Substitutions in a helical minibinder against an OmpH family protein

The starting design is a 65-residue minibinder made of two helices joined by a loop, and it has no well-defined position on its target, a bacterial OmpH family outer membrane protein. All structures here are computer models, and all effects on binding are predicted from them rather than measured.

Target sequence: MLKRLLGALFVALLTVGCAHAADLKVLTVDYSRAIQEIDEGKAAQSRLDRMYEGKKAEIEQLEADIMALQKEYESKVAVLSDAARQEYEQRLYEKQVLYQQTYANADMQMQQAYFSSMEQLMGGLKNVAEEIGRERGVDLVLEVSQGAVLYAKPELDITNDVVKRYNAKSSN

Starting design: MDEELRRAYEASLRLSRESTLLIIELFRESGLPPDERREIREVIKKSMRALRRYFEAGYRFYRRR

Structure prediction before any mutation:
Amino acid sequence: MLKRLLGALFVALLTVGCAHAADLKVLTVDYSRAIQEIDEGKAAQSRLDRMYEGKKAEIEQLEADIMALQKEYESKVAVLSDAARQEYEQRLYEKQVLYQQTYANADMQMQQAYFSSMEQLMGGLKNVAEEIGRERGVDLVLEVSQGAVLYAKPELDITNDVVKRYNAKSSN
Amino acid sequence: MDEELRRAYEASLRLSRESTLLIIELFRESGLPPDERREIREVIKKSMRALRRYFEAGYRFYRRR
């Protein structure tokens, strides 16, 4: 009698201890896809494209100037005085320094524009993803475009919802 | 970093260093012989190509993402 009661209590404690742990509720978001699909992401890409074309045109003009100066020097060098040769060489040096500085500045400006835009967009996407995660009562929202998540069921993916909400907020 | 972008960056650094050393030599010796001036011009051209390739590779990387 007592042994049966202790056995039943032990089984009851095991079934309580074996009660399912709460399932971990997870959503996923693809920031790479979301950035391409939100209106602000498309606008950022258009600004970057225009900036690139402007920088490229400026640099191409400097390349043309250097090549023209080199050709002029080459055509005249045999008949130039020492002073005239020094003047051409100084001009070539000055153009080469300006060219290298122009490239460095263009690279820095392109890099800053890209990373500033990405930081702003990813910050906004994070806020929207966090908002949806709280509304749905999930435990985690995982970003998947960087390769840390190898597989997730399609039902976990809120990227479309994030895009829609982001666009709705930015258009006001 | 994109492999294409990294290779272009490394090439641009190497050629920029070589170009700088030759420009310093140009200023140290006025009236260099024609062969030396021609070689300096070719290194400058190579440096310009390497910088252009780096800038274009950076843009292609940003455009893809």
């Amino acid at each position: 009698m007592l042994k049966r009661l202790l056995g039943a209590l032990f089984v009851a404690l095991l079934t309580v201890g074996c009660a399912h742990a709460a399932d971990l509720k997870v959503l996923t978001v693809d920031y790479s896809r979301a950035i391409q699909e939100i209106d602000e992401g498309k606008a950022a890409q258009s600004r970057l494209d225009r900036m690139y074309e402007g920088k490229k045109a400026e640099i191409e003009q400097l390349e043309a100037d250097i090549m023209a100066l080199q050709k002029e020097y080459e055509s005249k060098v045999a008949v130039l005085s020492d002073a005239a040769r020094q003047e051409y060489e100084q001009r070539l040096y000055e153009k080469q320094v300006l060219y290298q500085q122009t490239y460095a500045n263009a690279d820095m400006q392109m890099q800053q524009a890209y990373f500033s835009s990405m930081e702003q967009l990813m910050g906004g996407l994070k806020n929207v993803a966090e908002e949806i995660g709280r509304e749905r009562g999930v435990d985690l929202v995982l970003e998947v475009s960087q390769g840390a998540v190898l597989y997730a069921k399609p039902e976990l993916d809120i990227t479309n919802d994030v895009v829609k909400r982001y666009n709705a907020k930015s258009s006001n | 970093m994109d492999e294409e972008l990294r290779r272009a960056y490394e090439a641009s650094l190497r050629l920029s260093r070589e170009s700088t050393l030759l420009i310093i030599e140009l200023f140290r010796e006025s009236g260099l012989p024609p062969d030396e001036r021609r070689e300096i011009r070719e290194v400058i051209k190579k440096s310009m190509r390497a910088l252009r390739r780096y800038f274009e590779a950076g843009y292609r990387f940003y455009r893809r993402r």

Each candidate is made from the working design, the best so far, and compared with it. Substitutions are always in the binder, and target residues are identified as such.

The first candidate is F27Y, in helix 1, where the unsettled pose leaves Phe27 without identifiable partners. Computed binding goes up sharply. The binder now lies along the target's helices, with Tyr27 resting against target Glu89 and hydrogen bonding to it. The added hydroxyl probably suits this polar surface better than a bare ring does. This becomes the working design.

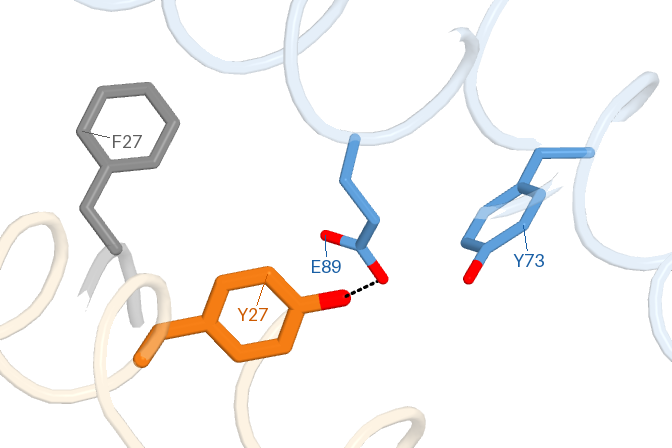
F27Y near target Tyr73 and Glu89, with the old side chain overlaid on the new pose in gray, the new one in orange and target residues in blue. Here and below, any dashes link polar atoms that lie close in one sampled model; the description keeps to bonds found in a majority of the models.

Y9P/R37W changes Tyr9 in helix 1, which has no lasting target contact, and Arg37 in helix 2, which forms a salt bridge with target Glu89. The pair is expected to hurt and is dropped. Trp37 lies against target Tyr73 and Leu92, but the salt bridge and the Tyr27 hydrogen bond are gone. Either these losses or proline's tendency to break helices could be responsible.

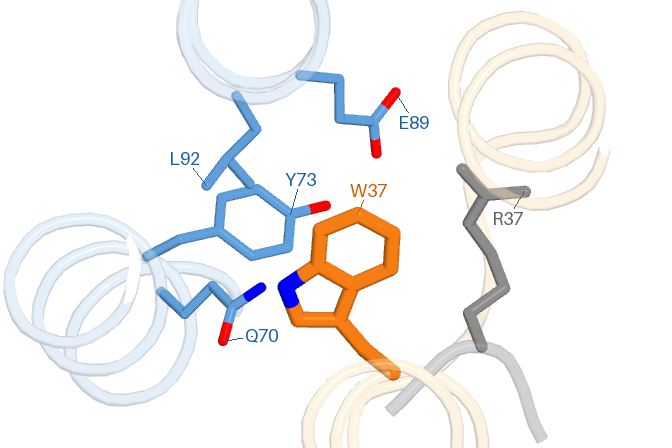
R37W with target Gln70, Tyr73, Glu89 and Leu92.

S16G/S19A/Y59H replaces two helix 1 serines that lack steady partners, along with Tyr59 in helix 2, which hydrogen bonds to target Gln45 and Asp49 and touches target Leu48, Tyr52 and Met110. Computed binding hardly moves, and the working design stays. His59 hydrogen bonds to target Asp49 and Tyr114 and still meets target Tyr52, so a smaller polar ring seems adequate.

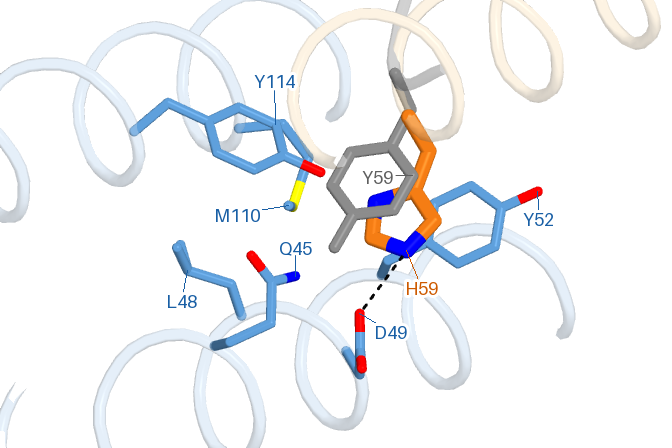
Y59H with target Gln45, Asp49, Tyr52 and Tyr114.

In L21Q/E25Q/R63D, the outgoing residues are Leu21, against target Gln100; Glu25, hydrogen bonded to target Tyr93; and Arg63, which ends helix 2 with a salt bridge to target Asp49. The set is predicted to be very harmful and is discarded. The binder no longer settles in one place. Repulsion between Asp63 and target Asp49 is plausible, though the two helix 1 changes may contribute.

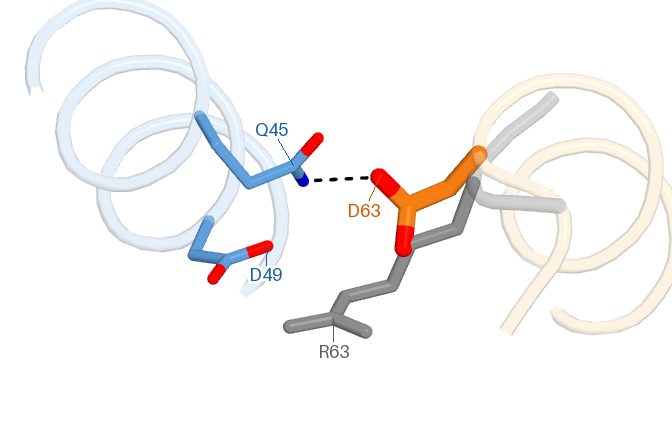
R63D with target Gln45 and Asp49.

R65N alters the binder's terminal residue, which leans on target Tyr114. It is predicted to be harmless but offers no gain, so it is not kept. Asn65 only grazes target Gln36 and Tyr114, suggesting that the arginine contact matters little.

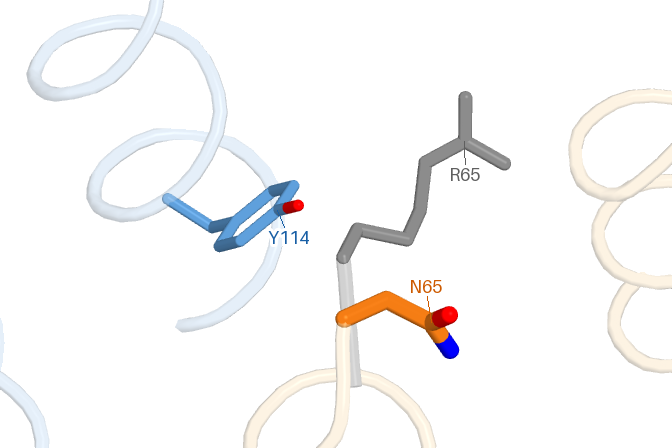
R65N beside target Tyr114.

Y54W enlarges a helix 2 ring that just brushes target Tyr103. Computed binding stays level, and Tyr54 is retained. Tryptophan makes the same faint contact, so its extra surface apparently goes unused in this pose.

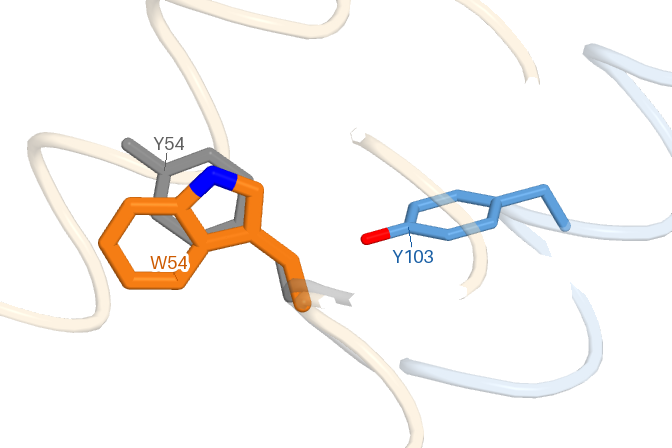
Y54W beside target Tyr103.

I24R/L51N/Y62M spans both helices. Ile24 sits against target Tyr93 and Gln96, Leu51 against target Tyr103, and Tyr62 against target Gln111 and Tyr114. The combination is expected to help and is carried forward. The pose shifts, leaving Arg24 scarcely in contact with target Tyr93. Asn51 keeps the old contact and adds a hydrogen bond to target Tyr99, while Met62 additionally reaches target Leu48 and Met110. Binder Ser12 also gains a hydrogen bond to target Tyr103. Flexible methionine may fit its hydrophobic patch better than a rigid ring, but no single substitution can be credited.

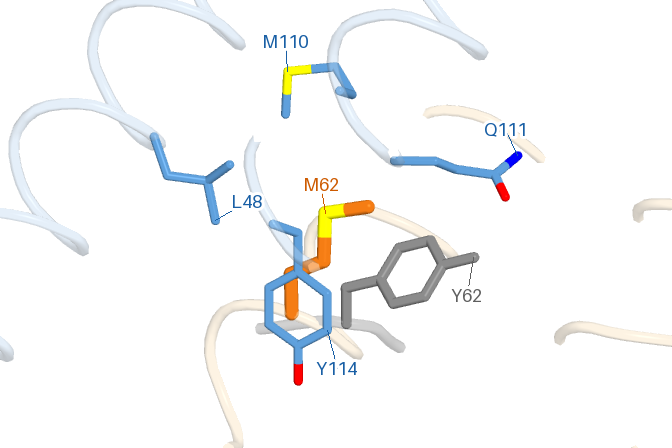
Y62M among target Leu48, Met110, Gln111 and Tyr114.

S30K/Y59V/R65Y replaces three hydrogen-bonding residues: Ser30 in the connecting loop, Tyr59 and Arg65, bonded respectively to target Glu89, Asp49 and Tyr114. Computed binding goes down steeply, and the candidate is rejected. Lys30 finds no stable partner, Val59 retains only target Tyr52, and Tyr65 moves to target Ser32. Since histidine was tolerated at 59 while still bonding to target Asp49, valine's lack of a polar group is a reasonable suspect.

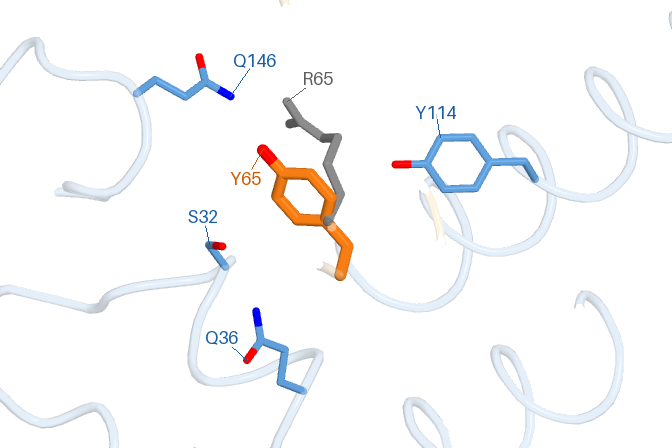
R65Y with target Ser32, Gln36, Tyr114 and Gln146.

R37N/E56G/R63Q removes three charges from helix 2. Arg37 now pairs with target Glu74 and lies along target Tyr73 and Val77, Glu56 skims target Tyr52 and Lys56, and Arg63 pairs with target Asp49. This is expected to hurt badly and is not adopted. Asn37 makes a backbone hydrogen bond with target Gln70, and Gln63 hydrogen bonds to target Asp49. Neutral amides probably cannot replace the two salt bridges, and glycine may also loosen the helix.

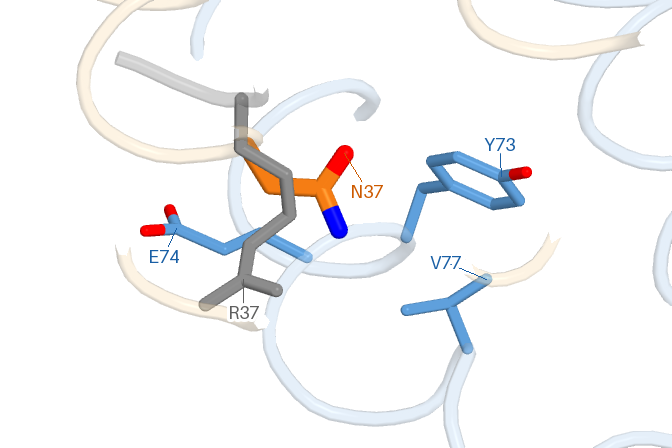
R37N with target Tyr73, Glu74 and Val77, the old binder overlaid on the new pose.

N51W/Y54H changes Asn51, hydrogen bonded to target Tyr99, and Tyr54, which in the shifted pose hydrogen bonds to target Asp107 and Gln111. A large fall in computed binding rules the pair out. Trp51 stays on target Tyr103 and His54 only just reaches target Asp107. Losing those side-chain hydrogen bonds likely matters, though each position's share is unknown.

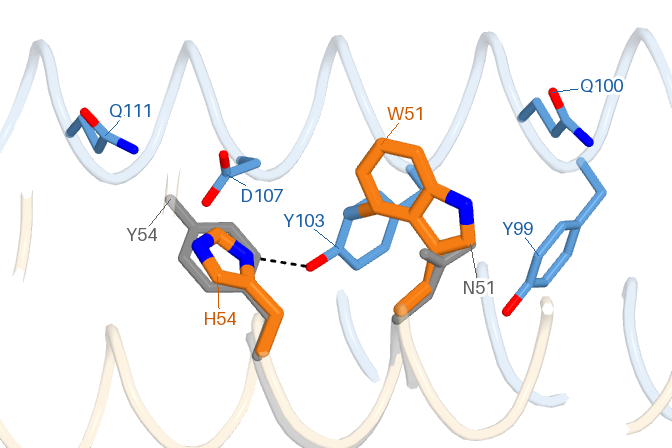
N51W/Y54H with target Tyr99, Tyr103, Asp107 and Gln111.

S16G, now on its own, removes a side chain that lightly touches target Gln100. It is predicted to be helpful and joins the working design. Gly16 has no steady contact, but binder Tyr27 gains target Gln70 and Leu92, and binder Arg28 meets target Tyr93, while some other contacts lapse. The contacts do not clearly explain the gain, which was absent when S16G came with other substitutions in the earlier pose.

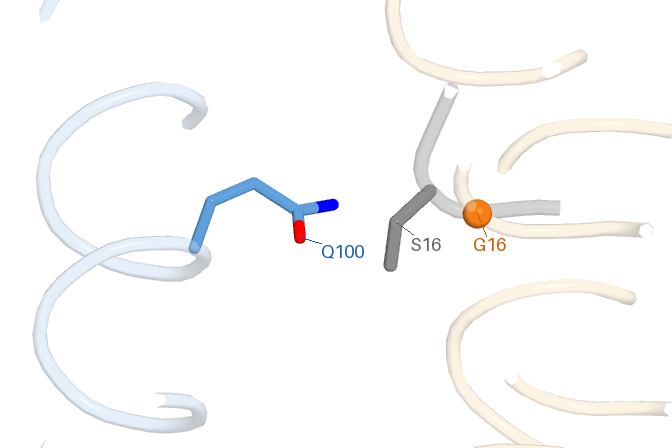
S16G beside target Gln100.

R63I changes only the arginine that pairs with target Asp49. Computed binding goes down, so Arg63 stays. Ile63 touches target Gln45 but cannot form a salt bridge, and binder Tyr54 loses its hydrogen bonds too. Together with the candidates carrying aspartate or glutamine here, this points to a preference for positive charge.

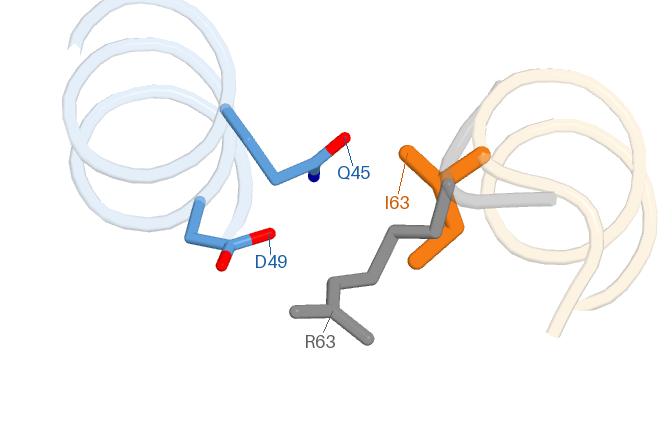
R63I with target Gln45 and Asp49.

R52E reverses the charge of a helix 2 residue salt-bridged to target Glu63. The prediction is essentially unchanged, and the substitution is left out. Glu52 remains against target Glu63 despite their like charges. The contacts do not account for this tolerance, but it shows that a modelled salt bridge can be dispensable.

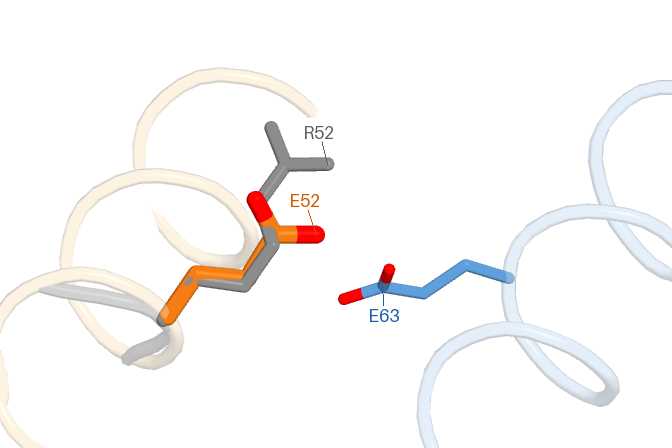
R52E beside target Glu63.

I23V/M48Q shortens Ile23, which meets target Tyr93 and Gln96, and puts an amide in place of Met48, which meets target Glu63, Ile66 and Tyr99. Computed binding goes up, and both are kept. Val23 adds target Leu92, while Gln48 gives up target Ile66. Binder Ser19 and Thr20 gain hydrogen bonds to target Gln96. Valine may let helix 1 sit more snugly, or glutamine may better suit its partly polar surroundings on helix 2.

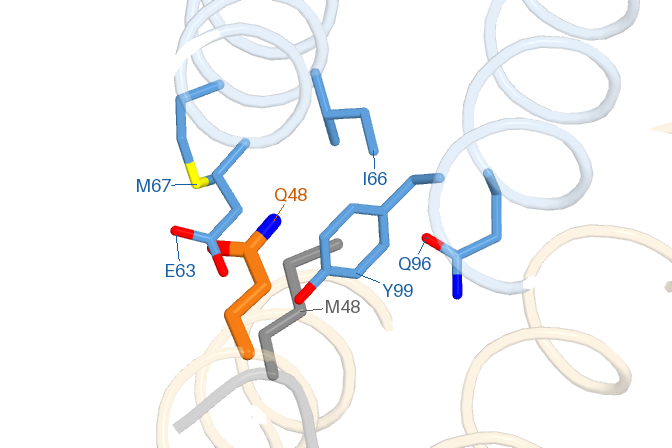
M48Q with target Glu63, Ile66, Gln96 and Tyr99.

S12W/R41K/Y54V involves Ser12, hydrogen bonded to target Tyr103; Arg41, paired with target Glu74; and Tyr54, bonded to target Asp107 and Gln111. The predicted harm is large, and none is retained. Trp12 lies on target Tyr103 and Asp107, and Lys41 preserves the salt bridge, but Val54 loses touch with the target. The hydrogen bonds to target Gln96 also disappear. Suspicion again falls on losing Tyr54, although bulk at 12 could be disruptive too.

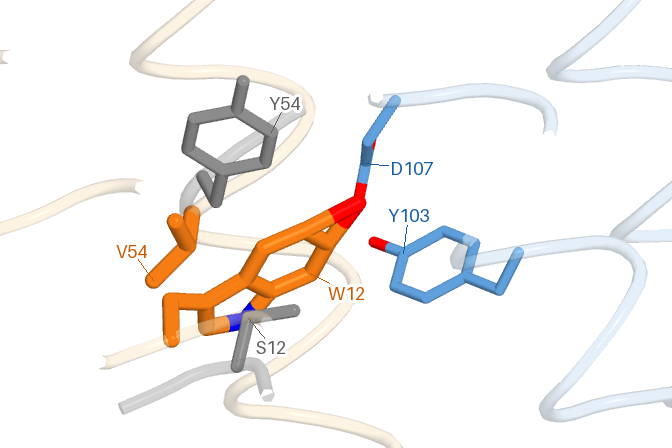
S12W/Y54V with target Tyr103 and Asp107, the old binder overlaid on the new pose.

Y27E revisits the tyrosine that now rests on target Gln86, Glu89, Gln90 and Tyr93 without a hydrogen bond. It is expected neither to help nor to hurt, and Tyr27 remains. Glu27 keeps those contacts except target Gln86. At this stage the ring seems optional, and a polar tip, which phenylalanine lacked, may be enough.

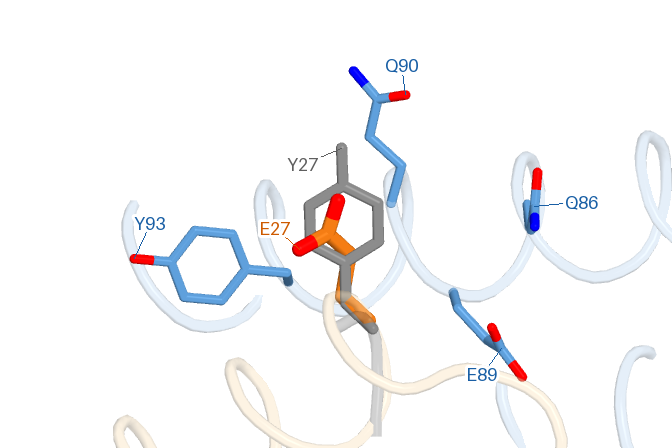
Y27E with target Gln86, Glu89, Gln90 and Tyr93.

G16Y/S30R/F55L replaces Gly16, marginally near target Gln96 and Gln100; Ser30, bonded to target Glu89; and Phe55, nestled among target Tyr52, Lys55, Lys56, Ile59, Ala106, Asp107 and Met110. Computed binding drops heavily, and the set is abandoned. Leu55 holds only target Tyr52. Tyr16 reaches target Gln100 and Tyr103, but binder Ser19 and Thr20 lose their hydrogen bonds. Arg30 pairs with target Glu89 while approaching the like charge of target Arg85. An underfilled pocket at 55 is a likely cause, with crowding and repulsion also possible.

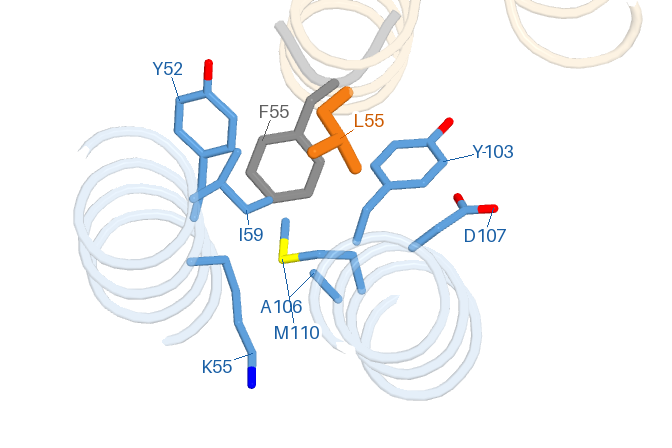
F55L among target Tyr52, Ile59, Ala106 and Met110.

R24E/R65W exchanges arginines lying against target Tyr93 and Tyr114, respectively. The pair is predicted to be harmless, with no benefit, and is passed over. Glu24 keeps its contact, and Trp65 spreads across target Ile35, Tyr114 and Met118. Extra contact at the tail apparently adds little, unless the two changes cancel.

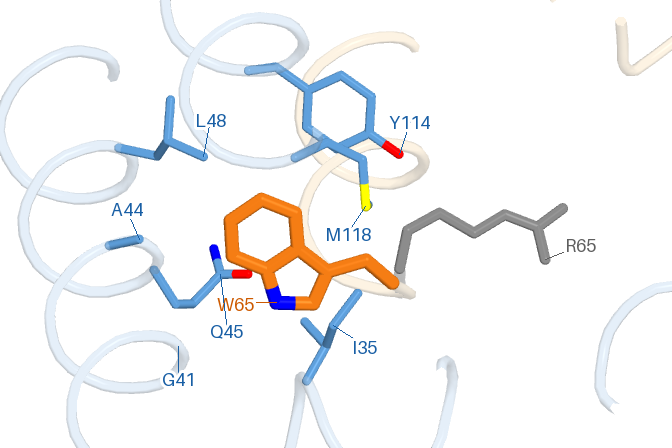
R65W with target Ile35, Tyr114 and Met118.

S30N lengthens the loop residue that hydrogen bonds to target Glu89. Computed binding holds steady, so Ser30 stays. Asn30 bonds instead to target Asp82, Arg85 and Gln86, probably an even trade of polar contacts.

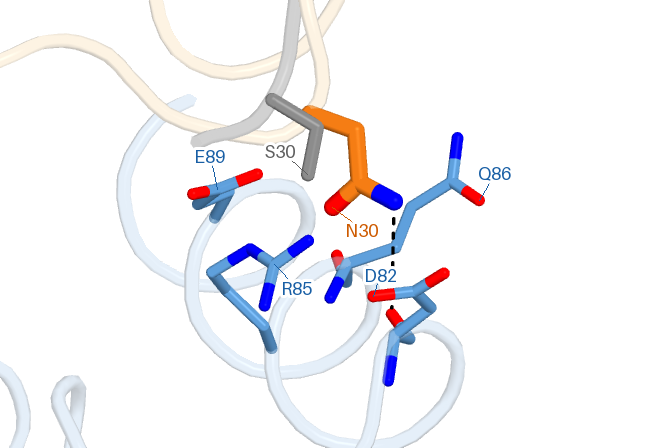
S30N with target Asp82, Arg85, Gln86 and Glu89.

The best design overall carries S16G/I23V/I24R/F27Y/M48Q/L51N/Y62M. It has a confidently modelled interface and far better predicted binding than the start.

Final design: MDEELRRAYEASLRLGRESTLLVRELYRESGLPPDERREIREVIKKSQRANRRYFEAGYRFMRRR

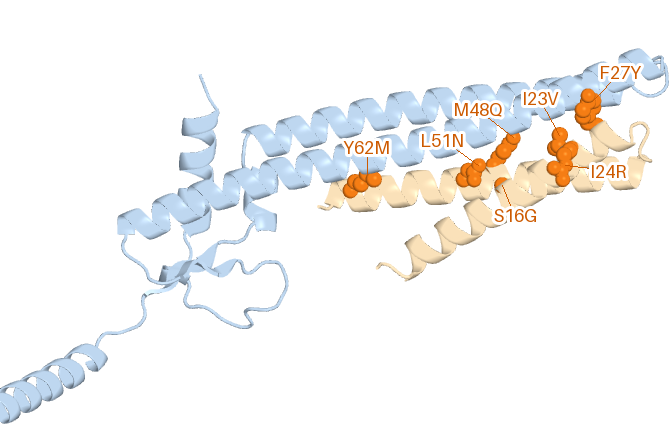
The final complex, with the target in pale blue, the binder in pale orange and side chains that differ from the start as orange spheres.

The predictions favor a binder whose helix 2 combines polar anchors with hydrophobic packing. Positive charge at 63, facing target Asp49, has the most direct support. Evidence from grouped substitutions also favors arginine at 37 near target Glu74, asparagine at 51 by target Tyr99, tyrosine at 54 reaching target Asp107 and Gln111, and a hydrogen-bonding ring at 59. With the same caution, it favors phenylalanine at 55 and methionine at 62 around target Met110.

On helix 1, the predictions favor glycine at 16, a compact hydrophobic residue at 23 and a polar-tipped side chain at 27, followed by a small neutral polar residue at 30 in the loop. Positions 24, 52 and 65 appear more forgiving. The changes to avoid are removing the charge at 63 and, less certainly, losing Arg37, shrinking the rings at 54 and 55, placing valine at 59, adding bulk at 12, 16 or 51, or putting proline in a helix.